# Reading the interface of a minibinder for muconolactone Delta-isomerase

Target, muconolactone Delta-isomerase from Pseudomonadota: MLFMVRIKVELPGDMEPAQVKALGDAEADRAIELVQAGRMRKVWRIVGERANFSIWEADSLEDFHADICSLPLHPWMTVDVTPMIEHPATQAYEDRVGPFPTI

Starting binder: MSEEEEAERIRRAKEDIKRRARAALARAKGGSGVARSERRALESILERVDSMVSDSLAPASIMLNVIRKQLEQYEQ

Predicted starting complex, target first:
């Protein structure tokens, strides 16, 4: 199952800089684990915001929910989720031309 | 707290989480989609703890706290 995810992070203004760094480092470590496991397929910085668009893959809604909740920054996130399936145009291109171009 | 004391606390936390996850996994015996998801989550917890290579104690401590909170959901 594929999901387009928009995540925005809002930390308390009075959080200690050392805590912000430790949380950010833990978040990066968890993101690396999820990428290596094939659970986070892609992630982009939304320009000008502490936010991202990311593509996620999971075998169930329960697995996807657990993966999102495993992010160290989850308590400070707003998470928007759009479930996706392959578009018919992708299959049509691959039938007629070749592998769909990657971004 | 010294780095030595924190590293020892992290080591003990890893062992405690693994022991508890294995116990919960041994009890998670069903064919339902929910039961399979629980087994996958517990197996993921074991893999995450075993594969942790921390260059910093504070991120590792945060990660273990997240893992412990997730584990508690399966220890009813």
């Amino acid at each position: 199952m594929l999901f387009m995810v928009r995540i925005k992070v809002e930390l308390p203004g009075d959080m200690e800089p050392a805590q912000v760094k430790a949380l950010g480092d833990a978040e990066a470590d968890r993101a690396i684990e999820l990428v290596q496991a094939g659970r986070m397929r892609k992630v982009w910085r939304i320009v000008g915001e502490r936010a991202n668009f990311s593509i996620w893959e999971a075998d169930s809604l329960e697995d996807f929910h657990a993966d999102i909740c495993s992010l160290p920054l989850h308590p400070w996130m707003t998470v928007d989720v759009t479930p996706m399936i392959e578009h018919p145009a992708t299959q049509a291109y691959e039938d007629r031309v070749g592998p769909f171009p990657t971004i | 707290m010294s780095e030595e004391e924190e590293a020892e606390r992290i080591r003990r936390a890893k062992e405690d989480i693994k022991r508890r996850a294995r116990a919960a996994l041994a009890r998670a015996k069903g064919g339902s989609g929910v039961a399979r998801s629980e087994r996958r989550a517990l197996e993921s917890i074991l893999e995450r703890v075993d594969s942790m290579v921390s260059d910093s104690l504070a991120p590792a401590s945060i990660m273990l706290n997240v893992i412990r909170k997730q584990l508690e959901q399966y220890e009813q």

All the structures and binding outcomes described here come from computation, and none has been measured.

## Helix 3 and its neighbours

With p.Gln70His on the binder, predicted binding goes down. Gln70, on helix 3, hydrogen-bonds to the backbone of target Ala66 and rests against target Ser70. The histidine variant cannot be placed reliably on the target, so its contacts are unknown, but a shorter, stiffer side chain may fail to reach that backbone. The starting design remains the incumbent, the best so far and the basis for the next variant.

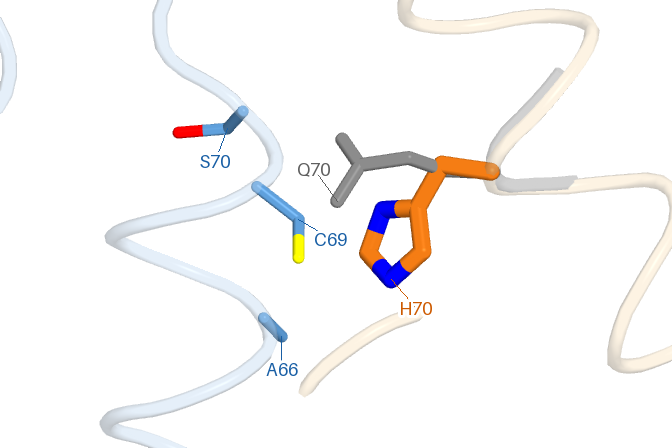
The p.Gln70His variant is laid onto the earlier design's pose near target Ala66, Cys69 and Ser70, with the old side chain gray, the new one orange and target residues blue. These views use one predicted model apiece and draw its polar contacts as dashes; a bond that most other predictions lack is treated as absent in the text.

The predicted affinity of p.Pro59Ser/p.Met63Ser, set against the incumbent, comes out ahead. On helix 3, Ser59 lies against target Asp25 and Ala26, as proline did. Met63 covered target Ala26, Arg30 and Pro72, whereas Ser63 only grazes Ala26, and binder Val66 now reaches target Pro72. Removing a rigid ring or a bulky chain may let the helix settle better, though neither swap can be credited alone. Both are carried forward.

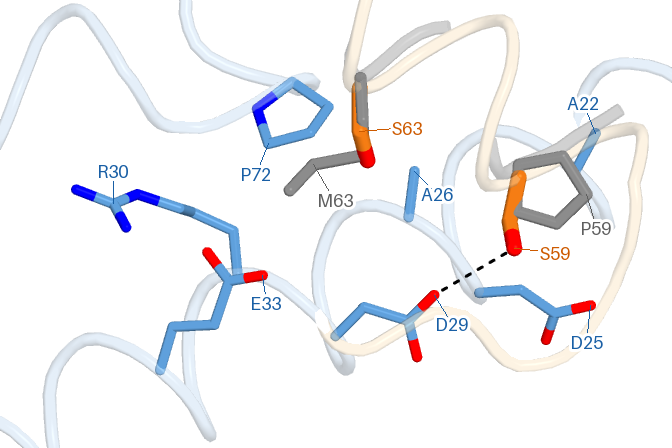
The p.Pro59Ser/p.Met63Ser swaps are shown with target residues including Asp25, Ala26, Arg30 and Pro72.

For p.Arg48Gln/p.Ser59Ala, modelled binding is lower. On helix 2, Gln48 keeps arginine's contact with target Arg30 without the like-charge repulsion, and Ala59 still meets target Asp25 and Ala26. Elsewhere, binder Glu47 gains a salt bridge to target Arg39, and binder Ser54 a hydrogen bond to target Asp29. However, binder Val66 and Gln70 both leave target Ser70, and Gln70 moves its hydrogen bond from the backbone of target Ala66 to that of Cys69. This disturbance of helix 3 may outweigh the gains. Neither swap is kept.

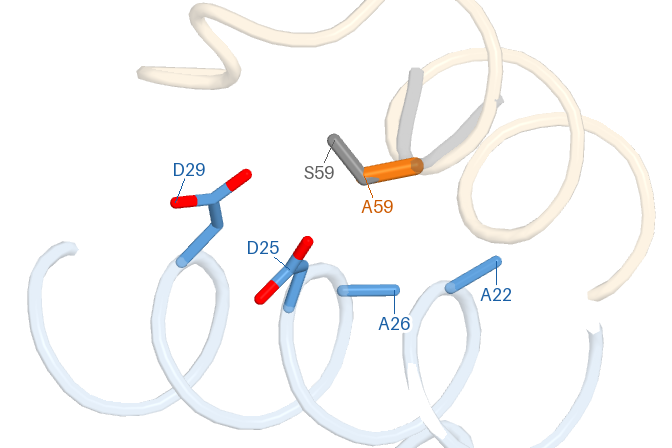
The p.Ser59Ala swap is shown beside target Ala22, Asp25, Ala26 and Asp29.

Putting p.Gln70Arg on the binder leaves predicted affinity greatly decreased relative to the incumbent. No dependable binding arrangement emerges. Arginine can donate hydrogen bonds, but its length and charge probably fit poorly where glutamine's neutral amide meets the backbone of target Ala66. Gln70 stays.

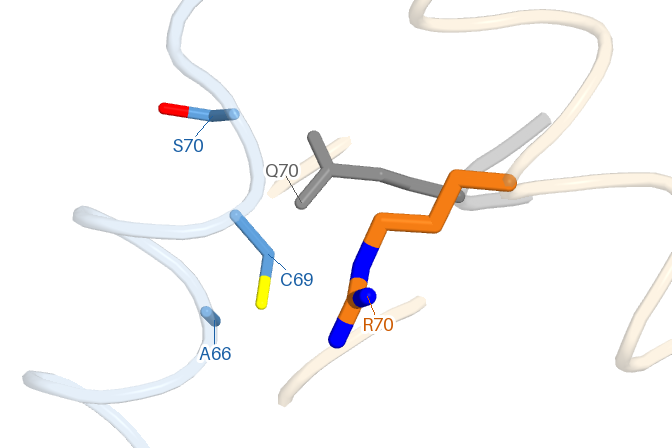
The p.Gln70Arg swap appears with target Ala66, Cys69 and Ser70.

Carrying p.Val66Phe, the modelled complex appears far less stable than the incumbent. Val66, a helical turn from binder Gln70, nestles against target Ser70 and Pro72. The variant's position is uncertain, but an aromatic ring in a space suited to valine could hold the helix away from the target. The swap is dropped.

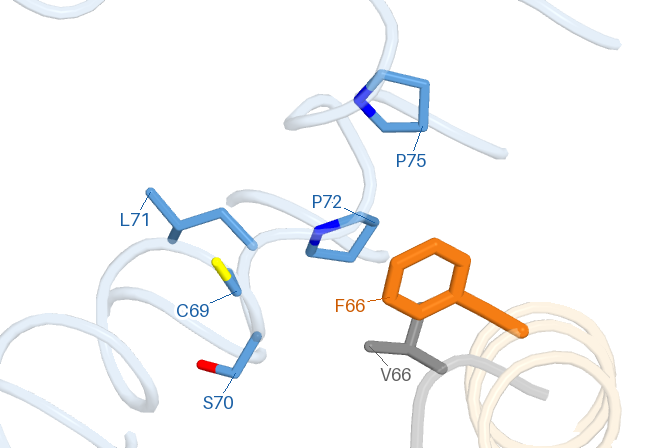
The p.Val66Phe swap is drawn among target Cys69, Ser70, Leu71, Pro72 and Pro75.

With p.Val53His/p.Ile62Phe, predicted binding goes down sharply. In the incumbent, loop residue Val53 only brushes target Asp29, while Ile62 on helix 3 sits on a nonpolar patch formed by target Ala22, Leu23 and Ala26. The variant has no trustworthy placement. Crowding of that patch by phenylalanine is plausible, although the histidine may contribute, and both swaps are discarded.

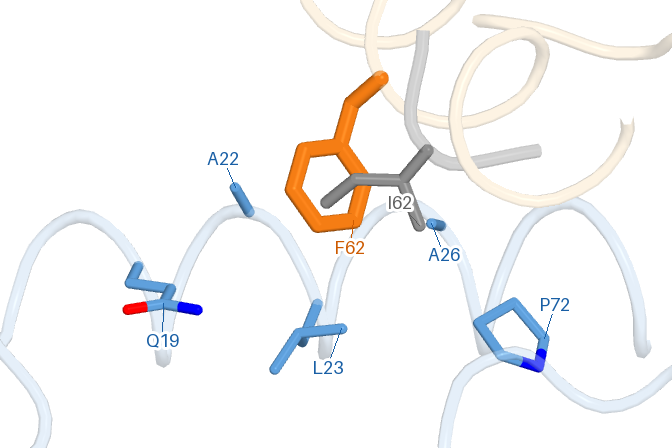
The p.Ile62Phe swap is shown with target Gln19, Ala22, Leu23, Ala26 and Pro72.

The computed affinity of p.Gln70Phe comes out far behind the incumbent's. Its contacts cannot be read with confidence, but a phenylalanine side chain has no donor to offer the backbone of target Ala66. Together with histidine and arginine, it suggests that this site suits glutamine's particular mix of reach, slimness and polarity. The incumbent stands.

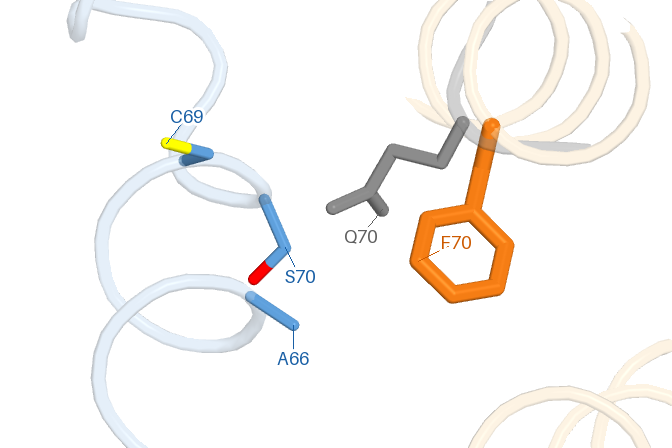
The p.Gln70Phe variant is laid onto the earlier design's pose beside target Ala66, Cys69 and Ser70.

## Loop position 53 and the nonpolar contacts

For p.Val53Phe, predicted binding is lower. Valine makes only glancing contact with target Asp29, and the variant yields no clear bound structure, so the contacts do not explain the loss. A large nonpolar ring may be awkward beside this acidic stretch of the target. Val53 is retained.

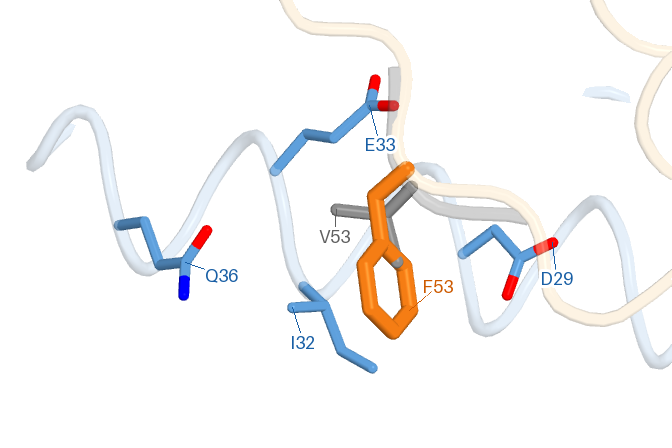
The p.Val53Phe swap appears beside target Asp29, Ile32, Glu33 and Gln36.

The variant p.Glu6Arg/p.Ile62Val has its expected affinity much decreased relative to the incumbent. Glu6, on binder helix 1, has no lasting contact with the target, whereas Ile62 lies on target Ala22, Leu23 and Ala26. Valine is a carbon shorter and may underfill that patch. Still, the variant cannot be positioned reliably, and an indirect effect of the charge reversal cannot be excluded. Neither swap goes forward.

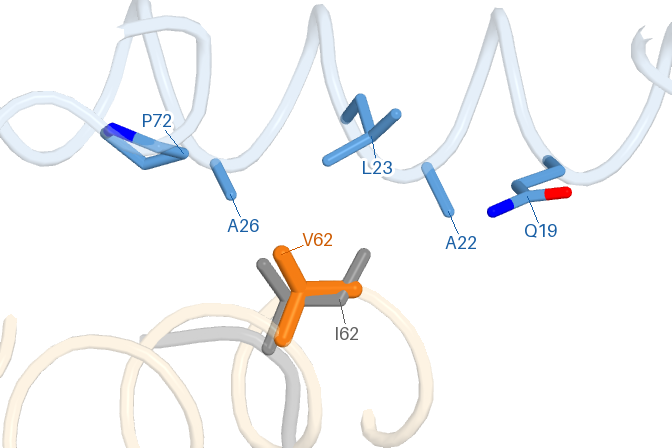
The p.Ile62Val swap is drawn with target Gln19, Ala22, Leu23, Ala26 and Pro72.

Carrying p.Ser37Arg/p.Ile62Asn, the computed complex appears much less stable than the incumbent. Ser37, on helix 2, skims target Ser60, Glu62 and Asp63. Arginine might seem suited to those acidic neighbours, but no convincing bound arrangement results. Asparagine at binder position 62 would press a polar amide onto the nonpolar patch, a likely cost that cannot be separated from the arginine's effect. Both are set aside.

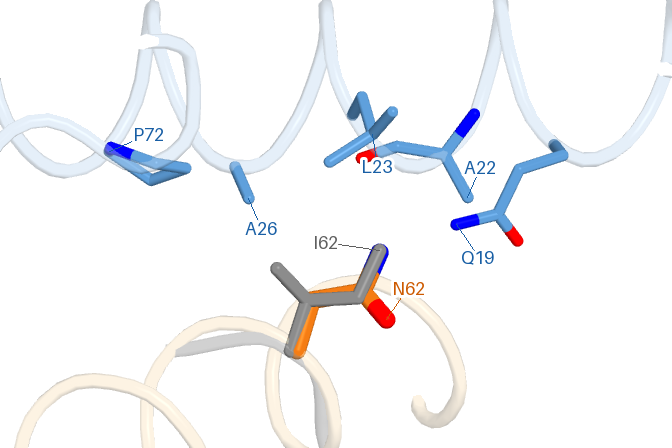
The p.Ile62Asn swap, with the variant laid onto the earlier design's pose, is shown near target Ala22, Leu23, Ala26 and Pro72.

With p.Val53Ser/p.Val66Ser, modelled binding falls steeply. How this variant sits is unresolved. Val66 has the more substantial contact in the incumbent, against target Ser70 and Pro72, so losing its nonpolar surface may matter more than changing Val53 near target Asp29. The pair cannot settle that question, and both valines stay.

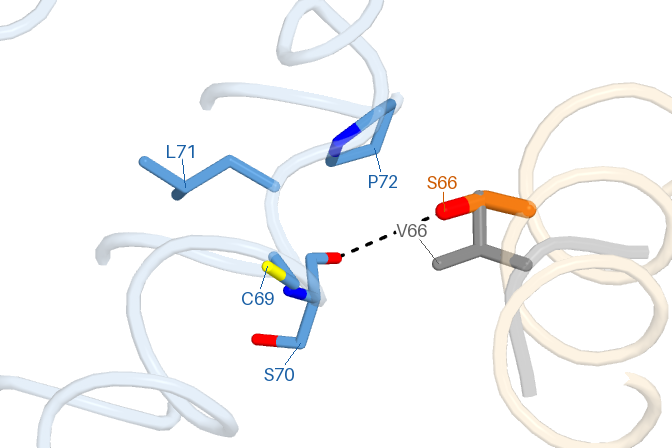
The p.Val66Ser swap appears with target Cys69, Ser70, Leu71 and Pro72.

## Along the target helix from Asp25 to Glu33

The predicted affinity of p.Asp55Ser, set against the incumbent, comes out ahead. Asp55, in the binder's loop, held a negative charge close to target Asp25. Ser55 removes that charge and hydrogen-bonds to target Asp29 through both backbone and side chain. Relief of repulsion probably lets the loop engage this acidic surface. The variant becomes the incumbent.

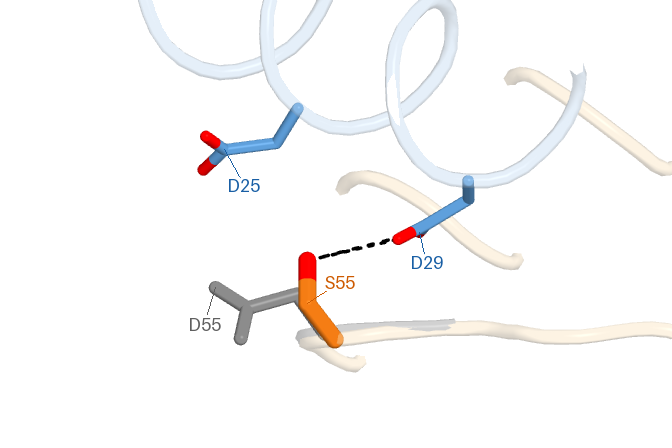
The p.Asp55Ser swap is shown beside target Asp25 and Asp29.

For p.Ser63Asn, computed binding is higher. Ser63 scarcely reached target Ala26, whereas the longer asparagine rests on it and hydrogen-bonds to its backbone. Even an alanine offers a polar partner through its main chain. The gain apparently outweighs the loss of contact between binder Val66 and target Pro72, and Asn63 is carried forward.

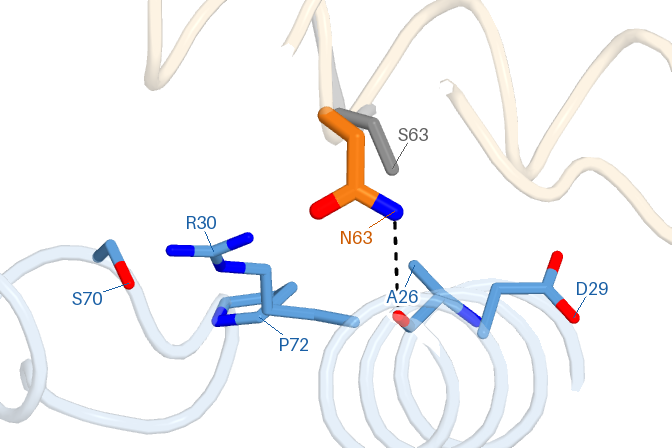
The p.Ser63Asn swap is drawn among target Ala26, Asp29, Arg30, Ser70 and Pro72.

Putting p.Arg48Met/p.Ser55Ala on the binder leaves predicted affinity decreased relative to the incumbent. Arg48 lies near the like charge of target Arg30, but in this incumbent it also forms a salt bridge with target Glu33. Methionine keeps the Arg30 contact and forfeits the bridge. Ala55 touches target Asp25 and retains the backbone hydrogen bond to target Asp29, but loses the side-chain one. Binder Gln70 also slips off target Ser70. Any of these losses could contribute, and neither swap is kept.

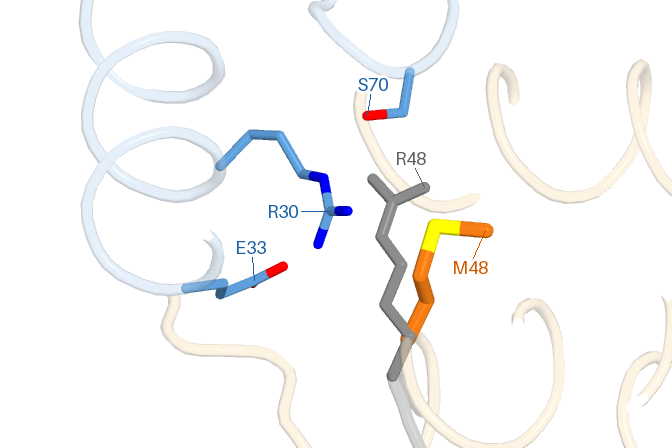
The p.Arg48Met swap appears with target Arg30, Glu33 and Ser70.

Carrying p.Val53Asp, the modelled complex appears about as stable as the incumbent. By now Val53 lies against target Asp29, Ile32 and Glu33, with a backbone hydrogen bond to Glu33. Aspartate merely brushes the acidic pair. Reduced contact and an added like charge would normally be costly, so the contacts do not account for the tie. Val53 stays.

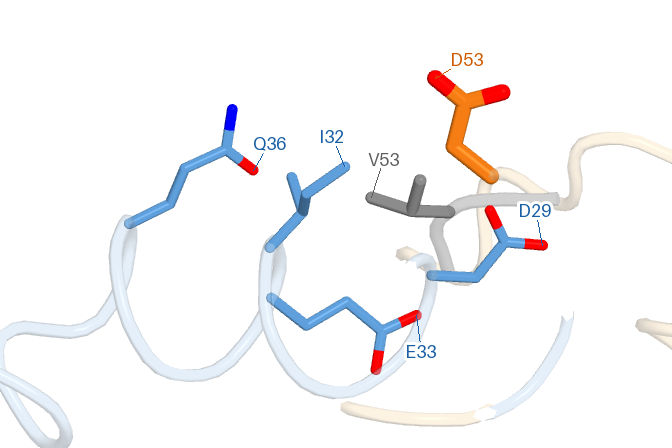
The p.Val53Asp swap is shown with target Asp29, Ile32, Glu33 and Gln36.

With p.Ser55Tyr, predicted binding stays roughly put. Tyrosine gives up serine's side-chain hydrogen bond to target Asp29, keeps the backbone one and leans on target Asp25. Serine's hydroxyl therefore seems replaceable. Ala55 made similar contacts, which hints, without proving it, that p.Arg48Met was the costly part of that pair. The incumbent keeps Ser55.

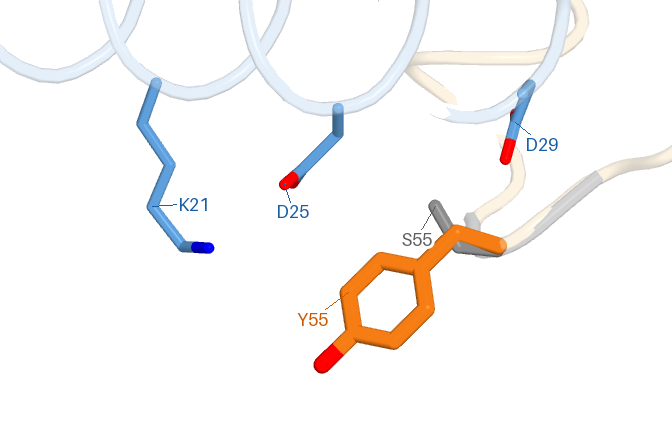
The p.Ser55Tyr swap is drawn beside target Lys21, Asp25 and Asp29.

## The whole interface

The best design overall carries p.Asp55Ser/p.Pro59Ser/p.Met63Asn relative to the start. It is predicted to bind far better, and its interface is modelled with confidence.

Final binder: MSEEEEAERIRRAKEDIKRRARAALARAKGGSGVARSERRALESILERVDSMVSSSLASASINLNVIRKQLEQYEQ

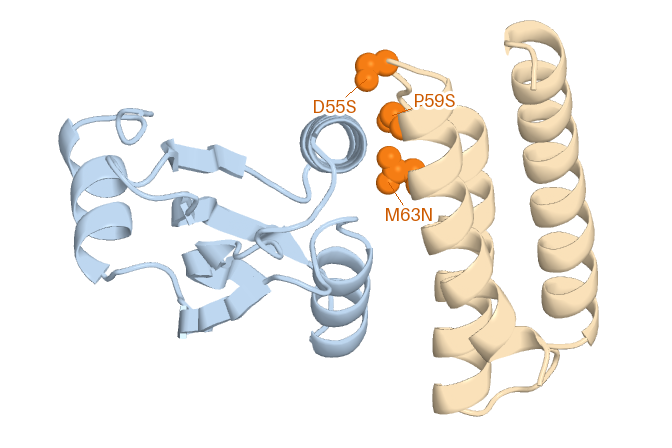
The whole final complex is shown with the target pale blue, the binder pale orange and side chains that differ from the start as orange spheres.

The predictions favor a binder whose helix 3 carries the interface with closely sized side chains. Ile62 covers target Ala22, Leu23, Ala26 and Pro72, and compact Val66 meets target Ser70. The neutral amides of Asn63 and Gln70 reach the target backbone at Ala26 and Ala66 respectively, while small, polar Ser59 hydrogen-bonds to target Asp29.

In the binder's loop, they favor an uncharged residue at position 55, serine or tyrosine, whose backbone can bond to target Asp29. Position 53 accepts valine or aspartate. On helix 2, the best design retains Arg40 and Arg48 for salt bridges to target Asp63 and Glu33, though Arg40 is never varied and Arg48 never alone.

For the binder, the predictions argue against aspartate at 55, phenylalanine at 53 or 66, and a ring or arginine at 70. Larger, smaller and polar replacements for Ile62, and serine at 66, also look best avoided, although that evidence comes only from paired swaps.